# An antibody Fv against a DUF4258 domain-containing protein

The surface this antibody covers, on a DUF4258 domain-containing protein from Planctomycetota, combines an arginine-rich loop, strands bearing aromatic and charged side chains, and a histidine-bearing helix. All structures and binding effects described here are predicted by computation, not measured.

Target sequence: MIDATIIWDLEDDPEGNVQHLAEHGITVEEAEEVLRDPRSRTGRSRRTGRPQVFGSTSTGKFITVIWEEVLDDPRTIYPVTAYEVPPPQGRKR

Starting Fv: VH: QVQLVQSGAEVKKPGASVKVSCKGSGYTSRFDEFHWVRQAPGQRLEWIGEIAVNNYETRYNQKFKGRVTLTVDISASTAYMELSSLRSEDTAVYYCARFSERDLGKMIWGQGTLVTVSS VL: DVVMTQSPLSLPVTPGEPASISCRSSQSLLDNSGISFLNWYLQKPGQSPQLLIYGASNRASGVPDRFSGSGSGTDFTLKISRVEAEDVGVYYCMQLLEVPFTFGQGTKVEIK

Numbering is sequential along each chain, not by an antibody scheme. Binder residues are marked VH or VL; the rest belong to the target. Each candidate is made from, and compared with, the template, the best design so far.

## 1. VH R30V, VH F31L and VL L97Y

With these three mutations, predicted affinity is far lower. In the template, VH R30 forms a salt bridge with E68, VH F31 lies against R50, E68, Y78 and V80, and VL L97 rests on R46. The candidate has no reliable pose, but valine cannot supply the charge and leucine lacks the flat ring, so a weakened CDR-H1 is a plausible cause. The starting design remains the template.

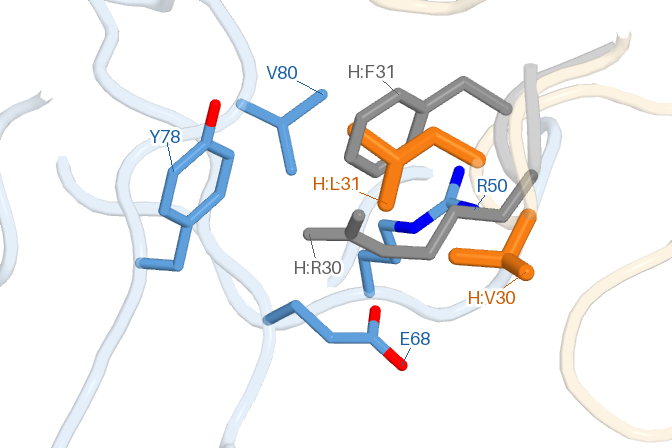
VH F31L and VH R30V beside target R50, E68, Y78 and V80, with old side chains gray, new ones orange and target residues blue. These views use one predicted model apiece and draw its polar contacts as dashes; the text follows the consensus of the predictions, so the two can differ.

## 2. VH E33Y, VL N32Y and VL L97W

These aromatic substitutions leave predicted affinity about unchanged. VH Y33 trades a salt bridge with R47 for packing against T48, VL Y32 settles against R41 and F54, and VL W97 keeps contact with R46 while adding a hydrogen bond from its backbone. However, VL E98 loses its salt bridge to R46, and VH F31 leaves R50 and E68. Gains and losses appear to cancel, and the template stays.

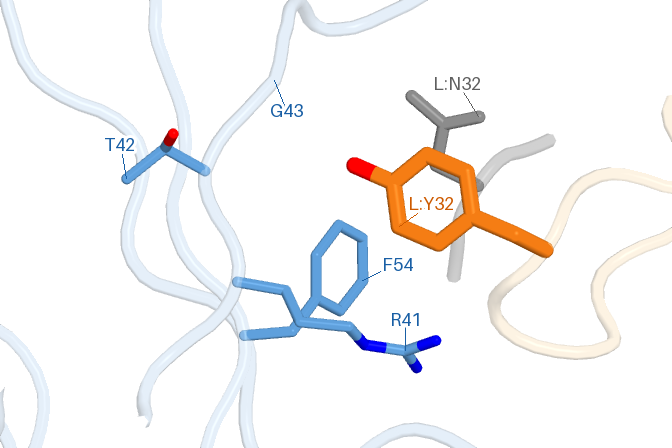
VL N32Y near target R41 and F54, with the old binder laid onto the new pose.

## 3. VH V53R, VH E101P and VH L104E

This combination is predicted to impair binding. The template's VH E101 pairs with R50 and hydrogen-bonds to S45 and T48, which a proline side chain cannot do. VH L104E puts a charge where leucine meets the Y83 ring, while VH V53 has no steady partner to lose. The candidate cannot be placed with confidence, so these explanations are tentative, and it is set aside.

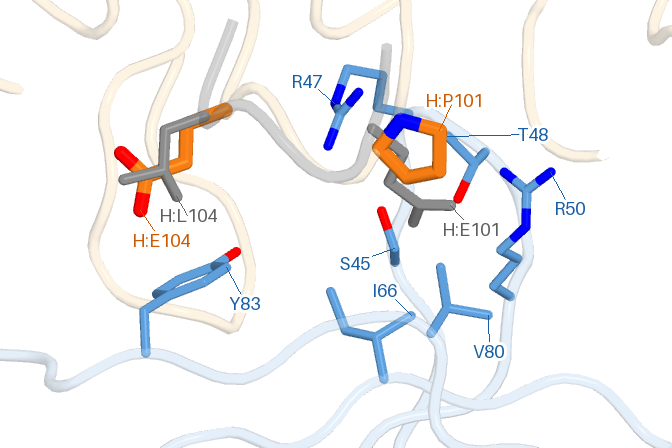
VH E101P and VH L104E with target S45, T48, R50, I66 and Y83.

## 4. VH N54H, VH L104P and VL A60F

Predicted affinity is higher with these mutations, and the candidate becomes the template. VH P104 lies against Y83 as leucine does. Nearby, VH D103 gains a hydrogen bond to H24, and VH R102 gains one to the E15 backbone along with packing against V80. The hydrogen bonds from VH R102 to H24 and VH E101 to T48 lapse, as does VH F31's contact with R50.

VH H54 only grazes R50, and VL F60 has no steady contact. Proline may hold CDR-H3 in a favorable shape, although its contribution is not isolated.

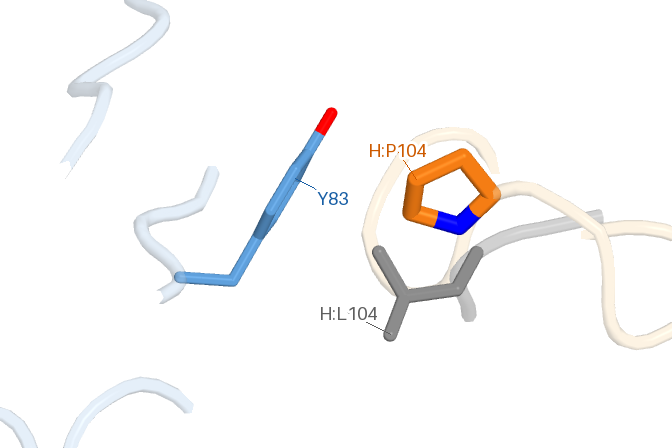
VH L104P beside target Y83.

## 5. VH R30P, VH E101W and VH R102Y

Together these mutations are predicted to impair binding severely. They remove the charges with which VH R30 pairs with E68 and VH E101 with R50. They also remove VH R102, which lies along H20, V80 and T81 and hydrogen-bonds to Y78 and the backbones of E15 and V80. No dependable pose emerges, but losing so much polar anchoring probably explains the result. The template is kept.

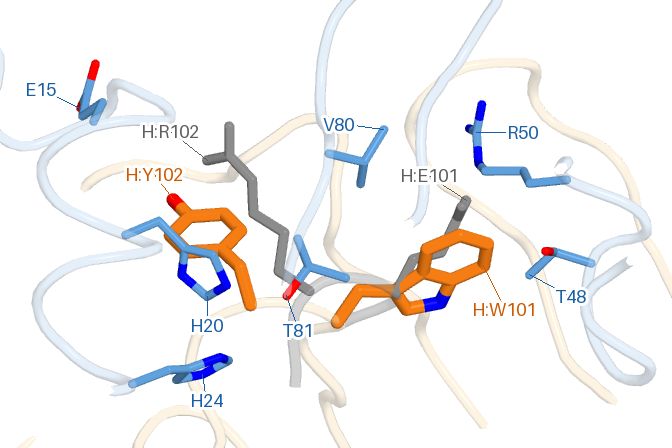
VH R102Y and VH E101W laid onto the earlier pose, among target E15, H20, T48, R50, V80 and T81.

## 6. VH D103S, VH M107Q and VL N32G

This candidate has lower predicted affinity and is dropped. VH S103 only brushes the helix, losing the aspartate's hydrogen bond to H24. VL G32 gains a hydrogen bond from its backbone to R41, and VH position 107 has no steady contact either way. Elsewhere, VH Y27 leaves E15 and VH F99 leaves R47. The losses seem to outweigh the new bond.

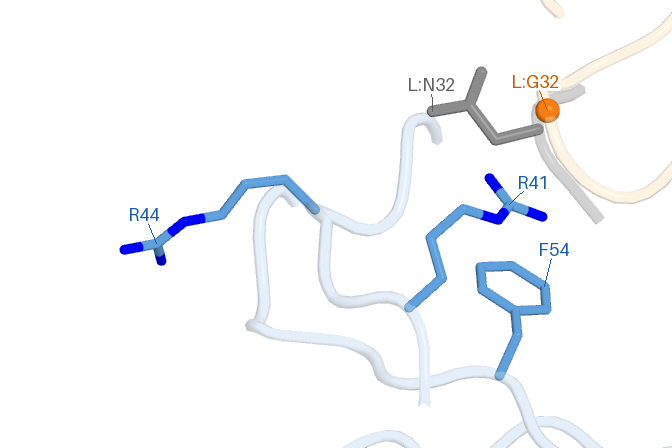
VL N32G with target R41, R44 and F54.

## 7. VH R30D, VH D103T and VH P104E

Predicted affinity is much lower for this set, so the template stands. VH R30D turns the partner of E68 into a like charge, VH D103T removes the carboxylate that bonds to H24, and VH P104E replaces a rigid, nonpolar contact with Y83 by a flexible acid. Any of these could be costly, and the pose is too uncertain to distinguish them.

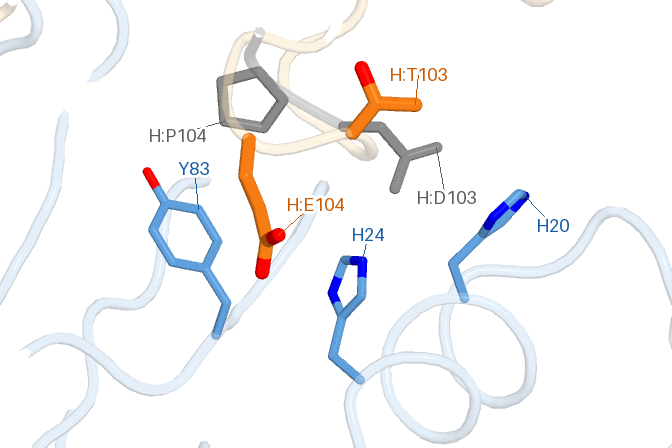
VH P104E and VH D103T near target H20, H24 and Y83.

## 8. VH F31Y, VL N32S and VL S33R

These mutations are predicted to impair binding and are not retained. VH Y31 keeps the phenylalanine's contacts, reaches R50 and hydrogen-bonds to E68. VL R33 stays against F54 but exchanges packing with V85 for a hydrogen bond to Y83, while VL S32 remains marginal. The contacts do not explain the decline, though another positive charge near an arginine-rich surface may contribute.

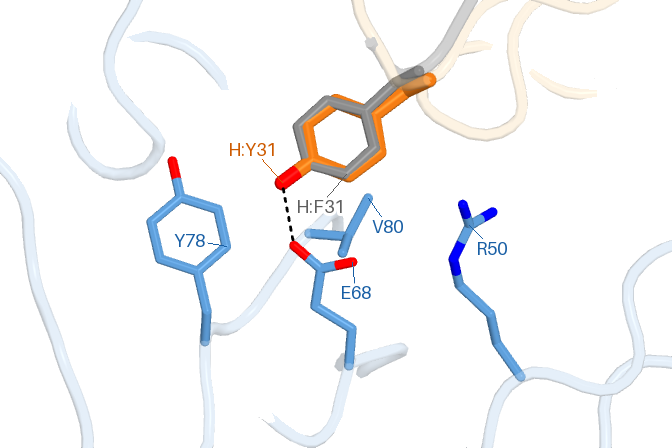
VH F31Y against target R50, E68, Y78 and V80.

## 9. VH R102Y, VH P104T and VL F101N

Here predicted affinity is far lower, and the template is unchanged. Tyrosine is unlikely to reproduce the hydrogen bonds of VH R102 to E15, Y78 and V80, since its hydroxyl replaces a branched, multiple donor. VH P104T gives up the ring that meets Y83, and VL F101N removes a glancing contact with R47. Without a trustworthy pose, the blame cannot be divided.

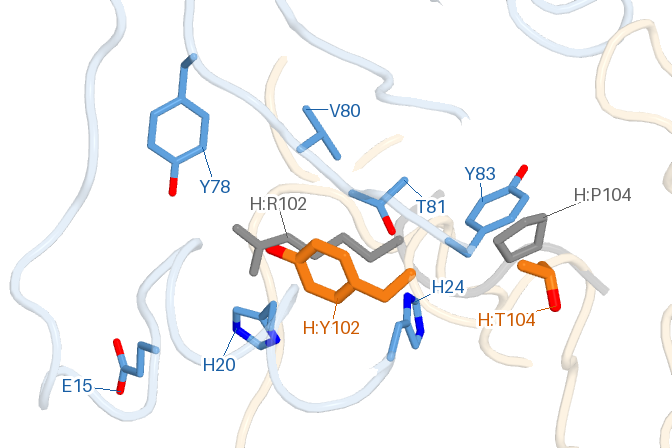
VH R102Y and VH P104T with target E15, H20, Y78, V80 and Y83.

## 10. VH E33D, VH F99R and VL D31L

The prediction for this trio is impaired binding. The shorter VH D33 loses the salt bridge to R47, and VH R99 brings a positive charge against that same arginine. VL L31 gives up an aspartate's faint contact with R46. Each change plausibly makes the binder less complementary to this basic loop, and none is carried forward.

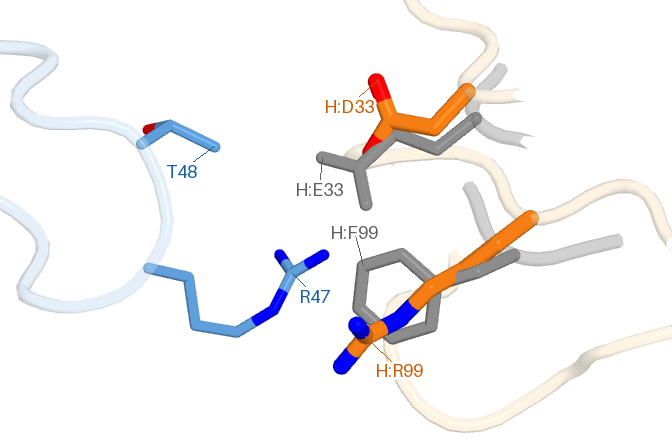
VH F99R and VH E33D beside target R47 and T48.

## 11. VH E50Y, VH D103S and VL L96E

Predicted affinity is lower with these substitutions, and the template holds. VL E96 forms a salt bridge with R47 in place of a backbone hydrogen bond, but VH E50Y removes another acid at the edge of that arginine. VH S103 again loses the bond to H24. This recurring loss suggests that the aspartate matters, although it never changes alone.

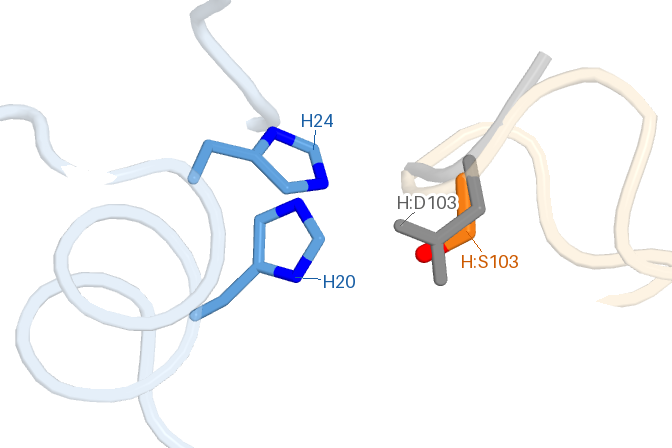
VH D103S near target H20 and H24.

## 12. VH D32S, VH F99L and VL E98D

This candidate is predicted to improve binding and becomes the template. VL D98 preserves the salt bridge with R46 using a shorter side chain. VH L99 only skims R47, where phenylalanine packs against it, and VH position 32 has no steady contact before or after. VH F31 also loses contact with E68, so the contacts offer no clear reason for the gain.

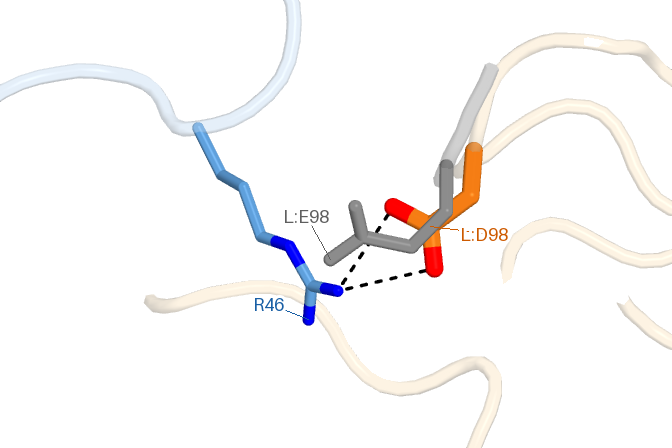
VL E98D beside target R46.

## 13. VH R30N and VH R102Y

The pair gives lower predicted affinity and is discarded. VH N30 loses the salt bridge to E68. VH Y102 still lies against H20 and V80, and its backbone still bonds to T81, but the hydrogen bonds to E15, H20, Y78 and V80 disappear. Extra packing by VH F31 and VH L99 apparently cannot replace the polar interactions of the arginines.

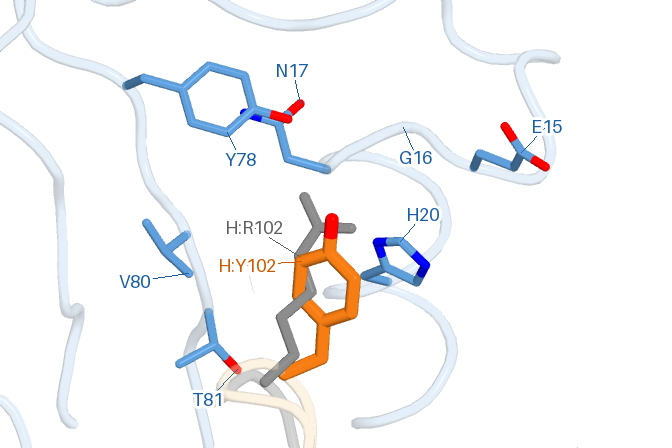
VH R102Y among target E15, H20, Y78, V80 and T81.

## 14. VH F31L, VH D103K and VL N32D

These changes are predicted to impair binding greatly, and the template is retained. In it, VH F31 covers Y78 and V80, VH D103 bonds to H24, and VL N32 bonds to the R44 backbone. The candidate has no well-defined pose. Possible causes are the lost aromatic ring, the charge reversal beside H24 and the loss of asparagine's hydrogen-bond donor.

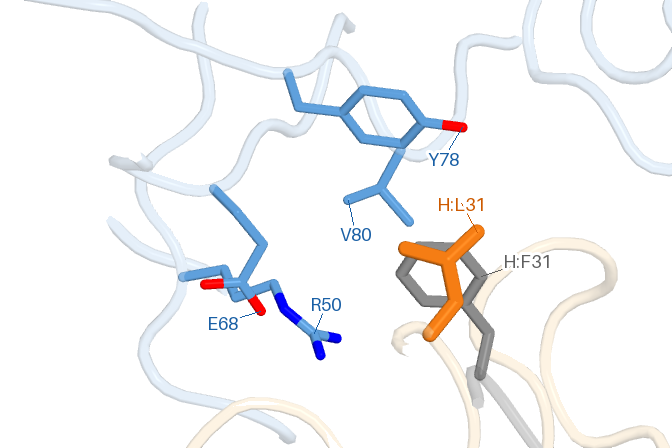
VH F31L with target R50, E68, Y78 and V80.

## 15. VH A52K and VL L29V

Predicted affinity is essentially the same with this pair, which is not adopted. Neither original residue has a steady target contact. VH K52 only approaches R47, VL V29 stays out of contact, and the VL L96 backbone gains a hydrogen bond to R47. The peripheral location of both positions probably explains their tolerance.

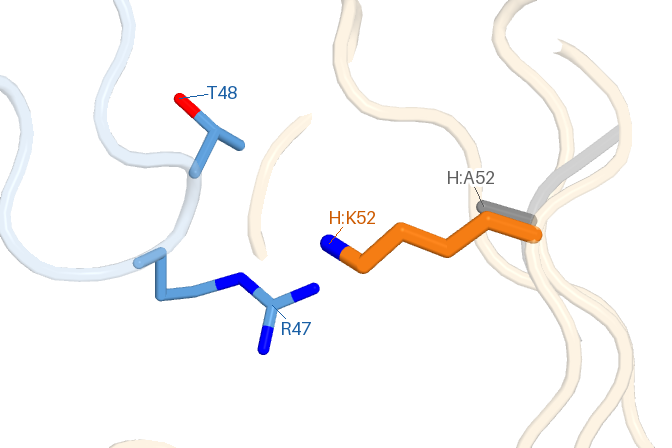
VH A52K near target R47 and T48.

## 16. VH S32A, VL D98E and VL F101L

These mutations make no appreciable difference to predicted binding, and the template stays. VL E98 keeps the salt bridge with R46, suggesting that either acid serves. VL L101 loses a slight contact with R47, VH A32 remains without a partner, and the VL L30 backbone gains a hydrogen bond to R46.

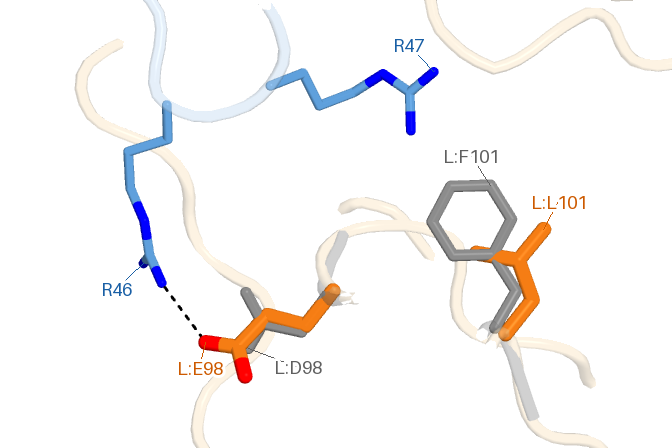
VL D98E and VL F101L beside target R46 and R47.

## 17. VH S29F and VH Y56G

With these two mutations predicted affinity is higher, and both are kept. Neither position contacts the target steadily, before or after. Elsewhere, VH E50 gains a salt bridge with R47 and VL N32 a hydrogen bond to Q52, while VH Y27 leaves E15. The effect may be indirect, through the shapes of CDR-H1 and CDR-H2, and cannot be assigned to either mutation alone.

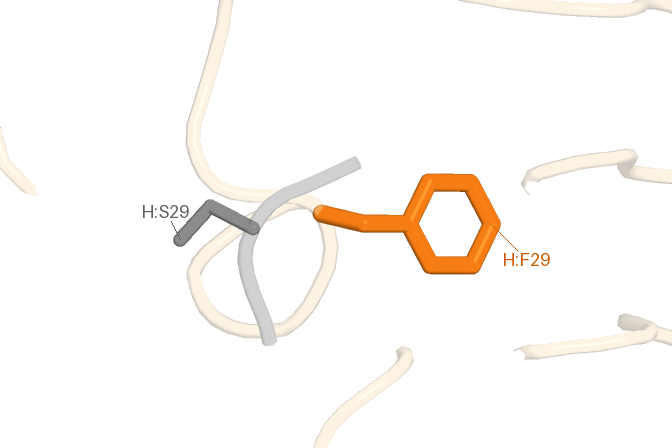
VH S29F, with no target residue close enough to be drawn.

## The final design

Candidate 17 is the best design overall, with a confidently modelled interface and far higher predicted affinity than the start. It carries S29F, D32S, N54H, Y56G, F99L and L104P in VH, and A60F and E98D in VL.

Final Fv: VH: QVQLVQSGAEVKKPGASVKVSCKGSGYTFRFSEFHWVRQAPGQRLEWIGEIAVHNGETRYNQKFKGRVTLTVDISASTAYMELSSLRSEDTAVYYCARLSERDPGKMIWGQGTLVTVSS VL: DVVMTQSPLSLPVTPGEPASISCRSSQSLLDNSGISFLNWYLQKPGQSPQLLIYGASNRFSGVPDRFSGSGSGTDFTLKISRVEAEDVGVYYCMQLLDVPFTFGQGTKVEIK

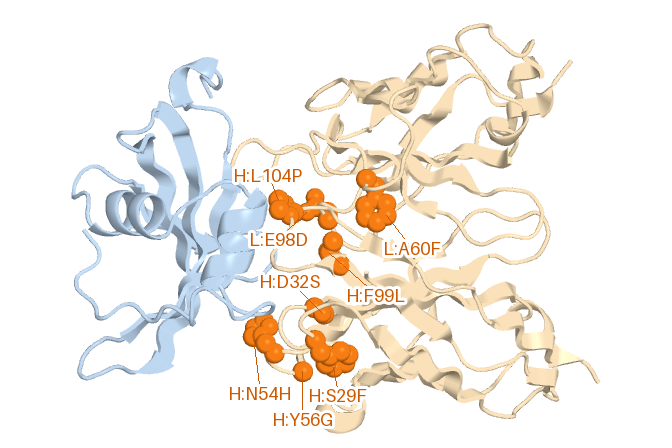
The final complex, with the target pale blue, the binder pale orange and side chains that differ from the start as orange spheres.

## What this target wants from a binder

The predictions favor acids facing the target's arginines: VH E101 at R50, VH E33 and VH E50 at R47, and either acid at VL position 98 for R46. Across the strands and helix, they favor VH R30 paired with E68, phenylalanine at VH position 31 over Y78 and V80, VH R102 bonded to E15, Y78 and V80, and VH D103 at H24. Compact, uncharged side chains, VH P104, VL S33 and VL I35, cover the patch formed by F54, Y83 and V85.

Every candidate that replaces VH R30, VH F31, VH E101, VH R102 or VH D103 has lower predicted affinity, although these mutations always come in groups. The predictions also disfavor a new positive charge pressed against R47 and polar replacements at VH position 104. Extra contacts alone do not ensure a gain: the favored candidates keep the central anchors and adjust the loop residues around them.